The site on ThiS mixes acidic side chains with a small nonpolar patch and stretches of exposed loop backbone. A binder has to cover the greasy part while leaving the nearby charges and polar groups either paired or in contact with water. The target was the thiamine biosynthesis protein ThiS from Aliidiomarina minuta, and the binder was a nanobody (VHH).

Target sequence: MIAQLVLFIIRRFPVQIIFNQQRLEISTGLSISALLEQQNIPIQGVAVAVNNEVIPRSLWQEVGIQEQDQVAVFQAVAGG

Starting nanobody: EVQLLESGGGLVQAGDSLRLSCAASGRTSSIYAMGWFRQAPGKEREFVAAIRLSDGSTYYADSVKGRFTISRDNAKNTVYLQMNSLKPEDTAIYYCAAVVYRLRSLSTFDRAAKYWGQGTQVTVSS

Every structure and binding outcome here is a computed prediction, with no laboratory measurement behind it. Residues are numbered sequentially along each chain, not by an antibody scheme.

The starting nanobody met the target through CDR3. Its Y101 lay on the nonpolar patch, while R102, R111 and K114 formed salt bridges with target D69, E62 and E53, respectively. Each round made replacements in the working design, meaning the best nanobody so far, and was compared with it.

## Round 1: Y101L

Y101 rested against target E53, I55, P56 and L59. With Y101L, the nanobody was far less likely to bind, by the model, and the replacement was dropped. The variant could not be placed reliably on ThiS. Leucine is nonpolar, but probably could not stand in for a broad, flat ring.

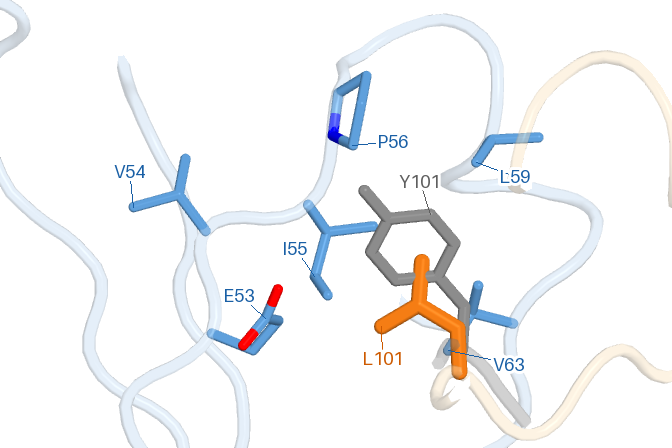
Y101L, with the old side chain in gray, the new one in orange, and target residues including E53, I55, P56 and L59 in blue. Dashes in these pictures mark polar contacts in a single prediction; the text counts only contacts that most of the models share.

## Round 2: A33S

A33S changed a CDR1 residue that had no lasting contact with ThiS. The variant ranked higher and became the working design. Serine made no steady contact either, and binder T108 lost its hydrogen bond to target E62, so the contacts do not explain the gain.

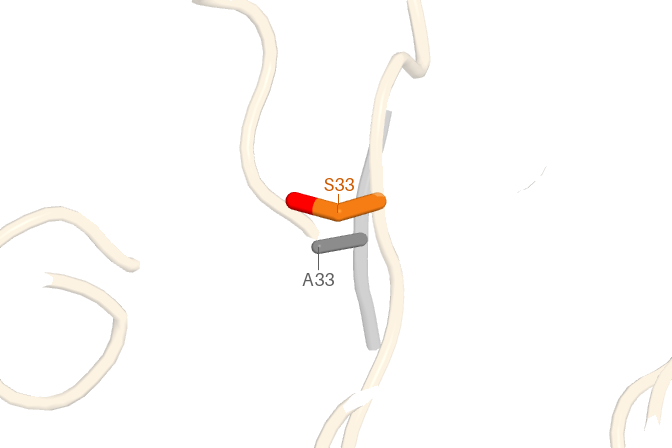
A33S, with no target residue near enough to be drawn.

## Round 3: L103N

L103, in CDR3, only grazed target E62 and V63. L103N was predicted to bind much more weakly and was set aside. No dependable binding arrangement emerged. The leucine may have supported the loop's shape in a way that a polar amide could not.

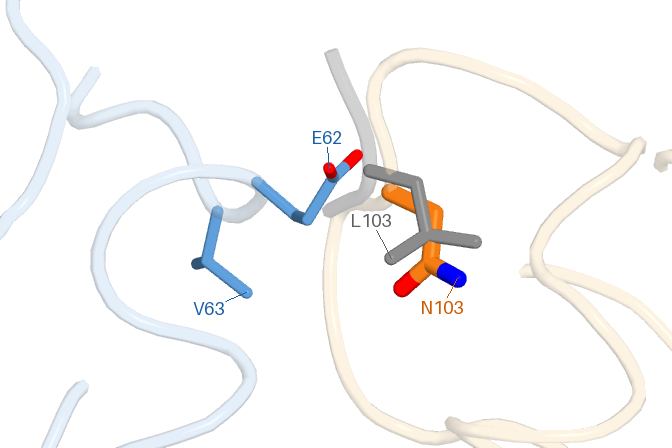
L103N beside target E62 and V63.

## Round 4: K114H

K114H replaced the CDR3 lysine that paired with target E53. It was expected to hurt, so lysine stayed. Histidine only brushed E53, although binder T108 regained its hydrogen bond to target E62. Being shorter and mostly uncharged, histidine was probably a poorer partner for the carboxylate.

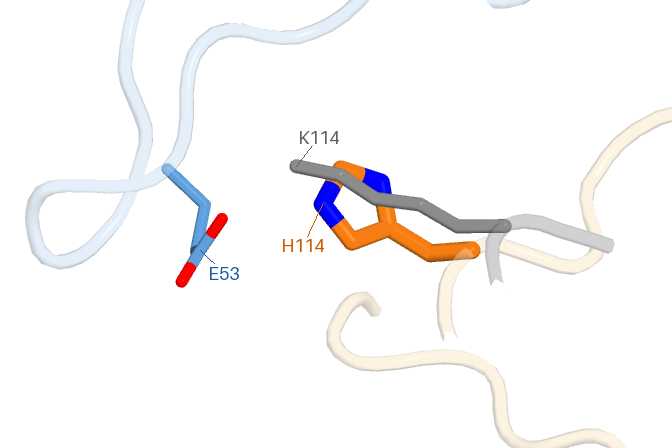
K114H beside target E53.

## Round 5: L103P

L103P put proline where leucine had lightly met target E62 and V63. It ranked far lower and was discarded. The model found no convincing placement for it. Proline restricts the backbone and lacks an amide hydrogen, which may have distorted the loop between binder R102 and R104, both bonded to the target's main chain.

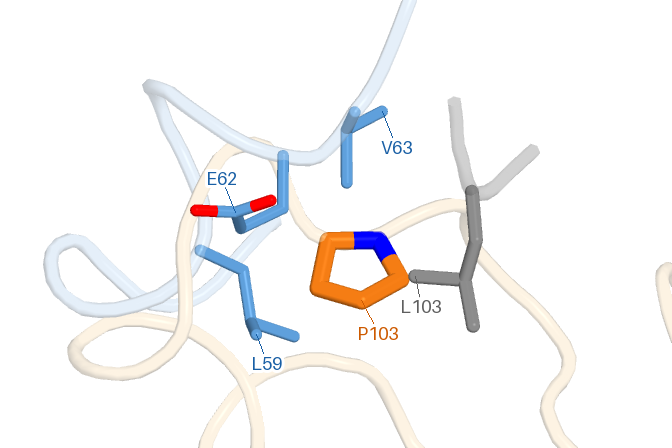
L103P, laid onto the earlier design's pose, beside target E62 and V63.

## Round 6: R102G+T108G

In CDR3, R102 had a main-chain hydrogen bond with target G64 and both touched and hydrogen-bonded to Q66, while T108 leaned on target E62. R102G+T108G was predicted to bind more weakly and was not kept.

G102 preserved only the main-chain bond, and G108 hardly reached target E62. Binder Y32 picked up target Q66 and D69, and binder Y115 bonded to E53, but Y101 came away from target E53 and P56. Lost packing or a floppier loop could be responsible, and neither replacement can be singled out.

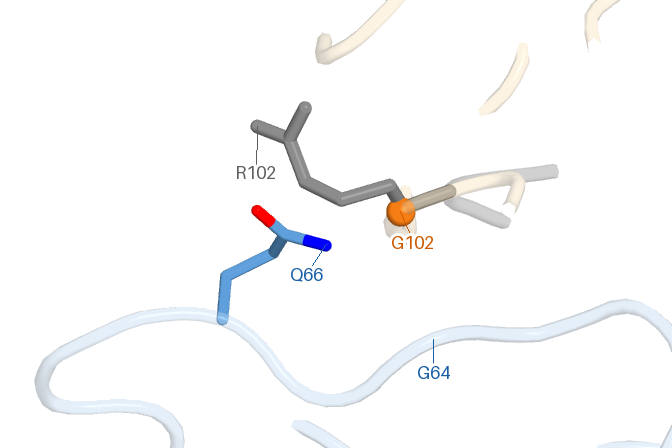
R102G beside target G64 and Q66.

## Round 7: Y101F+R102K

In the working design, Y101 covered target E53, I55, P56, L59 and V63, and R102 engaged target G64 and Q66. Y101F+R102K ranked lower, leaving the working design unchanged.

F101 retained target I55, L59 and V63 but lost E53 and P56. K102 kept the backbone bond and the packing, without the hydrogen bond to target Q66. Binder R111 gained contact with target L59. Both conservative replacements gave something up, so either could have contributed.

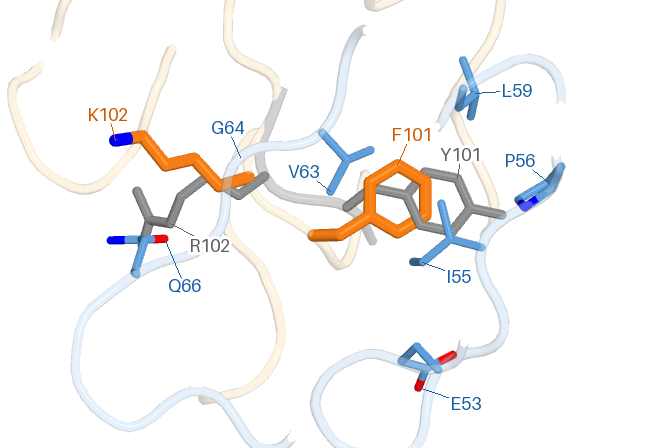
Y101F+R102K among target E53, I55, P56, L59, V63, G64 and Q66.

## Round 8: Y101T

Y101T put a small, branched residue in place of the ring spanning target E53 and the nonpolar patch. Predicted binding was much weaker, and tyrosine stayed. Threonine reached only target I55 and V63, while binder K114 added packing against E53. The side chain was probably too small to cover the patch.

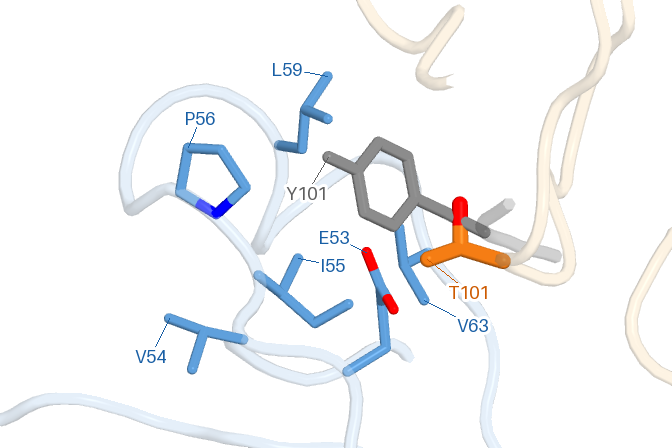
Y101T near target E53, I55, P56, L59 and V63.

## Round 9: Y101D

Y101D placed a carboxylate where tyrosine had met that same patch and target E53. By the model, this variant was far less likely to bind, and it was dropped. Its position on ThiS was uncertain. Besides losing the ring, it would presumably have had to bury a negative charge next to a glutamate.

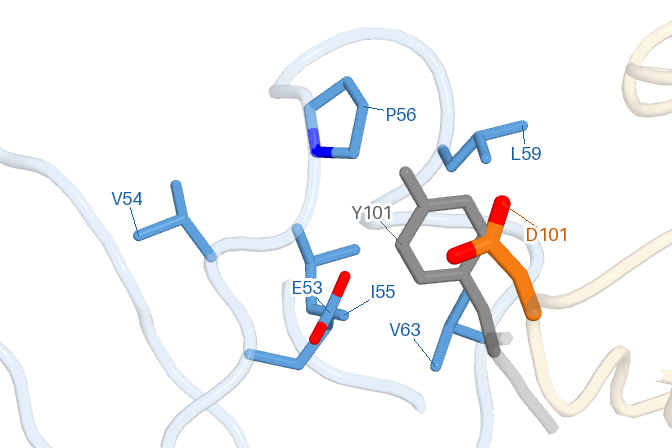
Y101D near target E53, I55, P56, L59 and V63.

## Round 10: L103V

L103V shortened the leucine that skimmed target E62 and V63. The variant ranked far lower and was not adopted. Valine made the same faint contacts, but binder Y101 and R104 both lost their packing against target V63. This suggests that position 103 helped to set its neighbors in place, and that nonpolar character alone was insufficient.

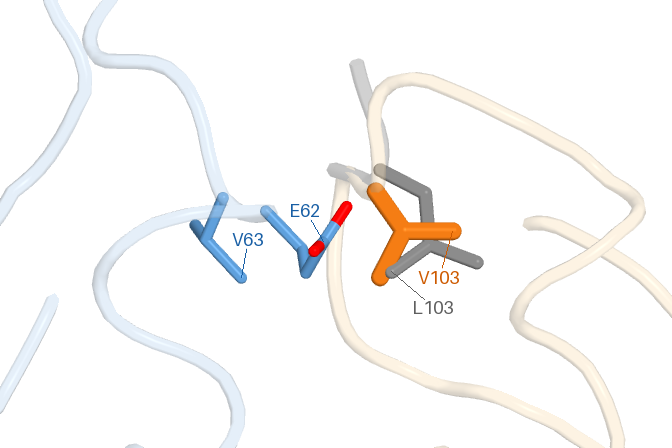
L103V beside target E62 and V63.

## Round 11: R102Y

R102Y exchanged the arginine bonded to target G64 and Q66 for an aromatic residue. It was predicted to bind more tightly and joined A33S in the working design.

Tyrosine kept the main-chain bond and lay against both G64 and Q66 of the target, though the hydrogen bond to Q66 was gone. Binder T108 recovered its bond to target E62, and Y101 lost target P56. Glycine leaves the backbone exposed, which probably suited a flat ring.

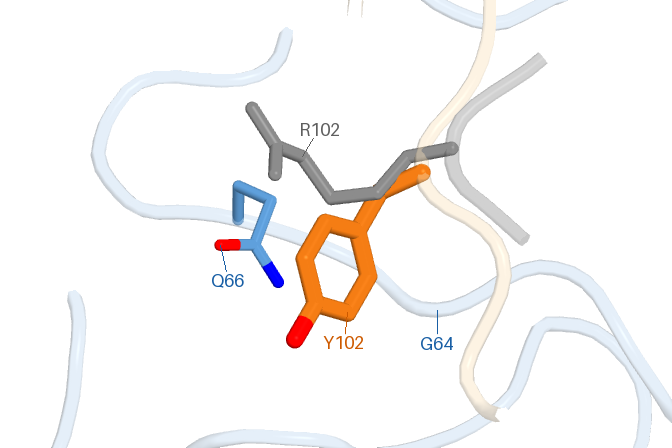
R102Y beside target G64 and Q66.

## Round 12: L103I

L103I swapped the leucine at the fringe of target E62 and V63 for its isomer. The ranking was about the same, and leucine was retained. Isoleucine made the same light contacts. Binder Y101 lost target E53, A112 lost target L59, and R104 lost a bond to the target G29 backbone, with no clear cost. Together with the earlier variants, this pointed to a need for leucine-sized nonpolar bulk.

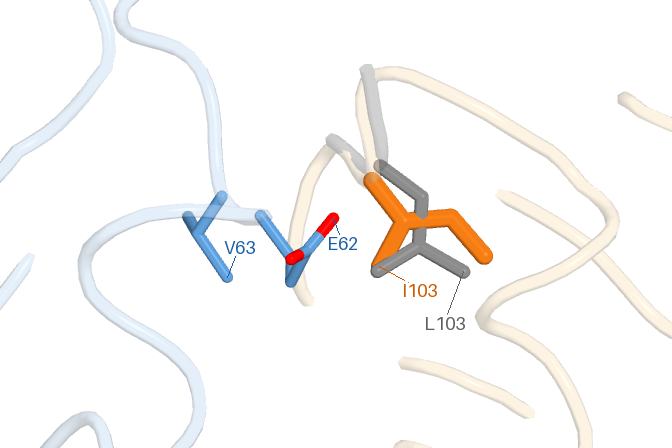
L103I beside target E62 and V63.

## Round 13: V100F+R111F

In CDR3, V100 sat against target E53, and R111 formed a salt bridge with target E62. V100F+R111F was expected to help, and both replacements entered the working design.

F100 still touched target E53 and added a hydrogen bond from its backbone to N51. F111 gave up the salt bridge and settled on target P56 and L59. Binder Y101 gained target V50, and Y32 engaged target Q66 and D69. Meanwhile, binder Y101 and A112 left target L59, and T108 lost its bond to target E62. Wider coverage of the nonpolar patch may have outweighed the lost charge pair, but the credit cannot be divided between the replacements.

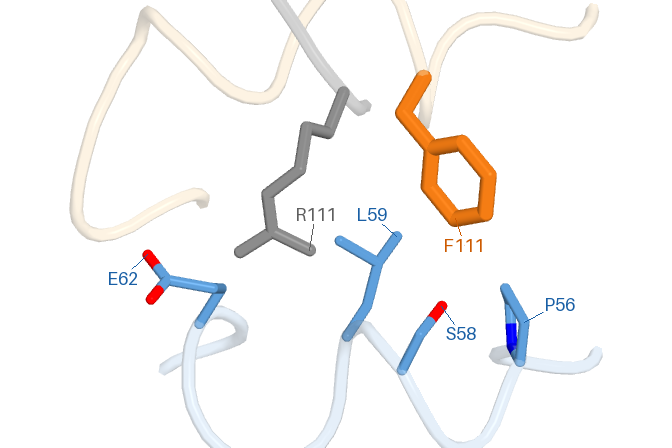
R111F near target P56, S58, L59 and E62.

## Round 14: R104S

R104, in CDR3, hydrogen-bonded to the backbone of target G29 and Q61, shared a main-chain bond with E62, and stretched across E62, V63 and G64. R104S left predicted binding about unchanged, and arginine stayed. Serine kept the main-chain bond and added its own bond to the target E62 backbone, losing the rest. The arginine side chain may have contributed less than its reach suggested, or the new bond may have compensated.

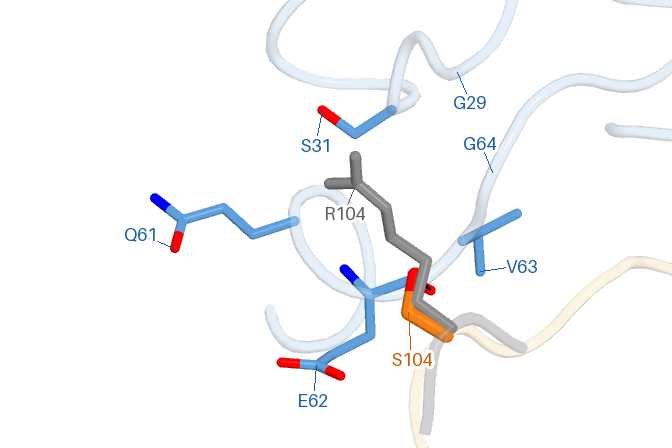
R104S near target G29, S31, Q61, E62, V63 and G64.

## Round 15: Y32N

Y32, in CDR1, now rested on target Q66 and hydrogen-bonded to D69. Y32N made binding far less likely, by the model, and was rejected. Asparagine held no steady contact. Binder F100 also lost its bond to target N51, Y101 lost target V50, and T108 lost target L59. Tyrosine's reach probably helped to seat the wider interface.

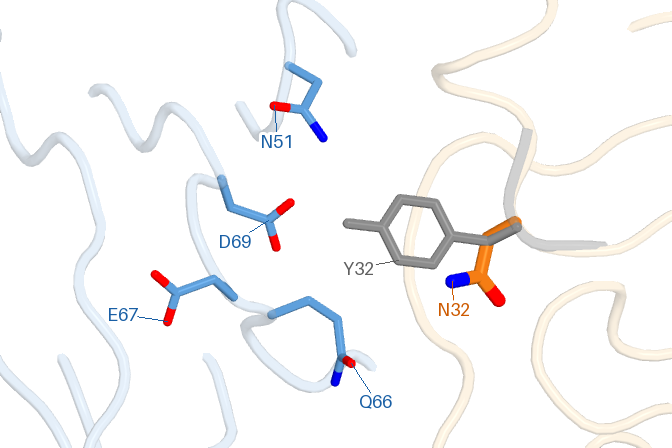
Y32N near target N51, Q66, E67 and D69.

## Round 16: Y102G+R104I

Y102G+R104I changed both the ring lying on target G64 and Q66 and the arginine that reached target G29 and Q61 through G64. The pair ranked far lower and was not carried forward.

Both main-chain bonds survived. I104 touched target S31, E62, V63 and G64, but lacked arginine's bonds to G29 and Q61. Binder F111 left target P56 and L59, and T108 also lost L59. Since position 104 had tolerated serine, the missing ring was the likelier cause, though this round did not isolate it.

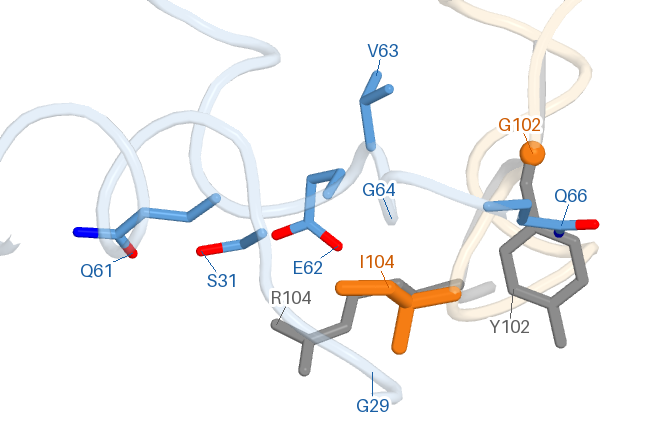
Y102G+R104I near target S31, E62, V63, G64 and Q66.

## Round 17: Y102R

Y102R restored the original arginine where tyrosine covered target G64 and Q66. It was predicted to bind much more weakly, so Y102 remained.

Arginine kept the main-chain bond and the contact with target Q66, but did not lie against G64. Binder Y32 and F100 lost their hydrogen bonds to target D69 and N51, and Y101 traded target V50 for L59. The ring seems to have supported contacts that appeared in round 13.

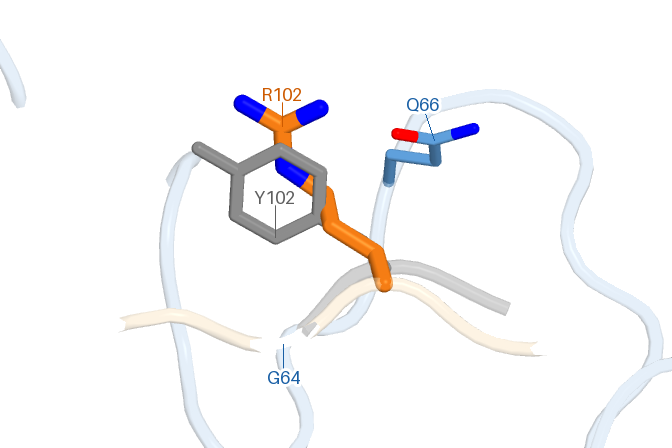
Y102R beside target G64 and Q66.

## Round 18: Y102N

Y102N put a short amide in place of the ring over target G64 and Q66. It was expected to hurt greatly and was dropped. Like arginine, asparagine retained the backbone bond and touched target Q66 while losing the packing against G64. This again suggested that covering the glycine mattered.

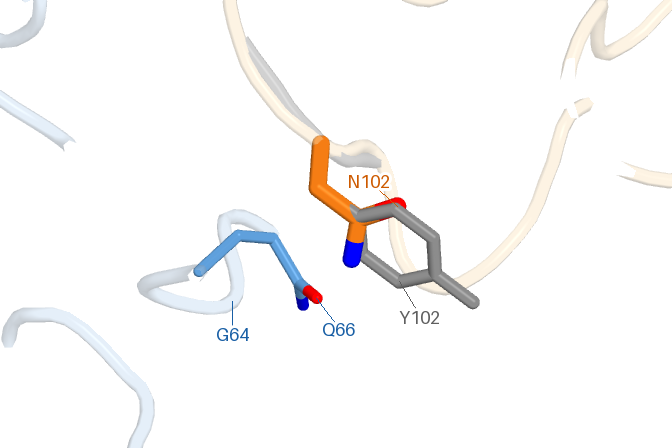
Y102N beside target G64 and Q66.

## The final design and what ThiS asks of a binder

The best design came from round 13 and carried A33S+V100F+R102Y+R111F. It ranked far higher than the starting nanobody, and its interface was predicted with confidence.

Final nanobody: EVQLLESGGGLVQAGDSLRLSCAASGRTSSIYSMGWFRQAPGKEREFVAAIRLSDGSTYYADSVKGRFTISRDNAKNTVYLQMNSLKPEDTAIYYCAAVFYYLRSLSTFDFAAKYWGQGTQVTVSS

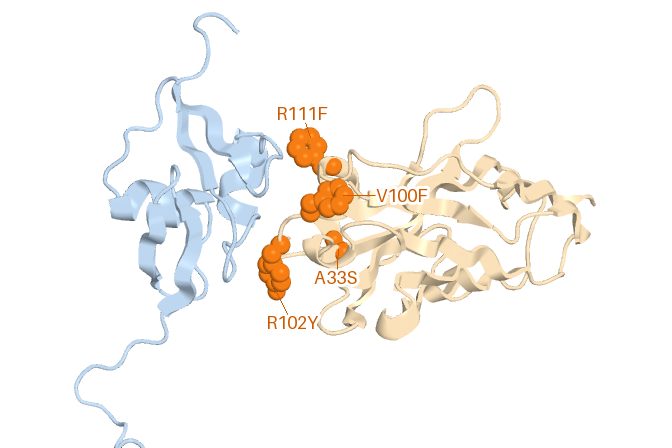
The whole final complex, with ThiS in pale blue, the nanobody in pale orange, and the side chains that differ from the start as orange spheres.

The predictions favored an aromatic binding surface, anchored by main-chain hydrogen bonds from binder positions 102 and 104 to target G64 and E62. Tyrosine was preferred at 101, against target V50, E53, I55 and V63; at 102, over target G64 and Q66; and at 32, reaching target Q66 and D69. Phenylalanines at 100 and 111 were favored as a pair, with F111 covering target P56 and L59.

Binder position 103 needed leucine or isoleucine among the residues tried, despite its slight contact. Position 104 accepted arginine or serine, lysine outranked histidine at 114, and serine outranked alanine at 33 for no evident reason.

The predictions argued against nonaromatic residues at binder positions 101 and 102, asparagine at 32, and asparagine, proline or valine at 103. They also cautioned against relying on positive charge simply because the site is acidic, since the best design had exchanged arginines at 102 and 111 for rings.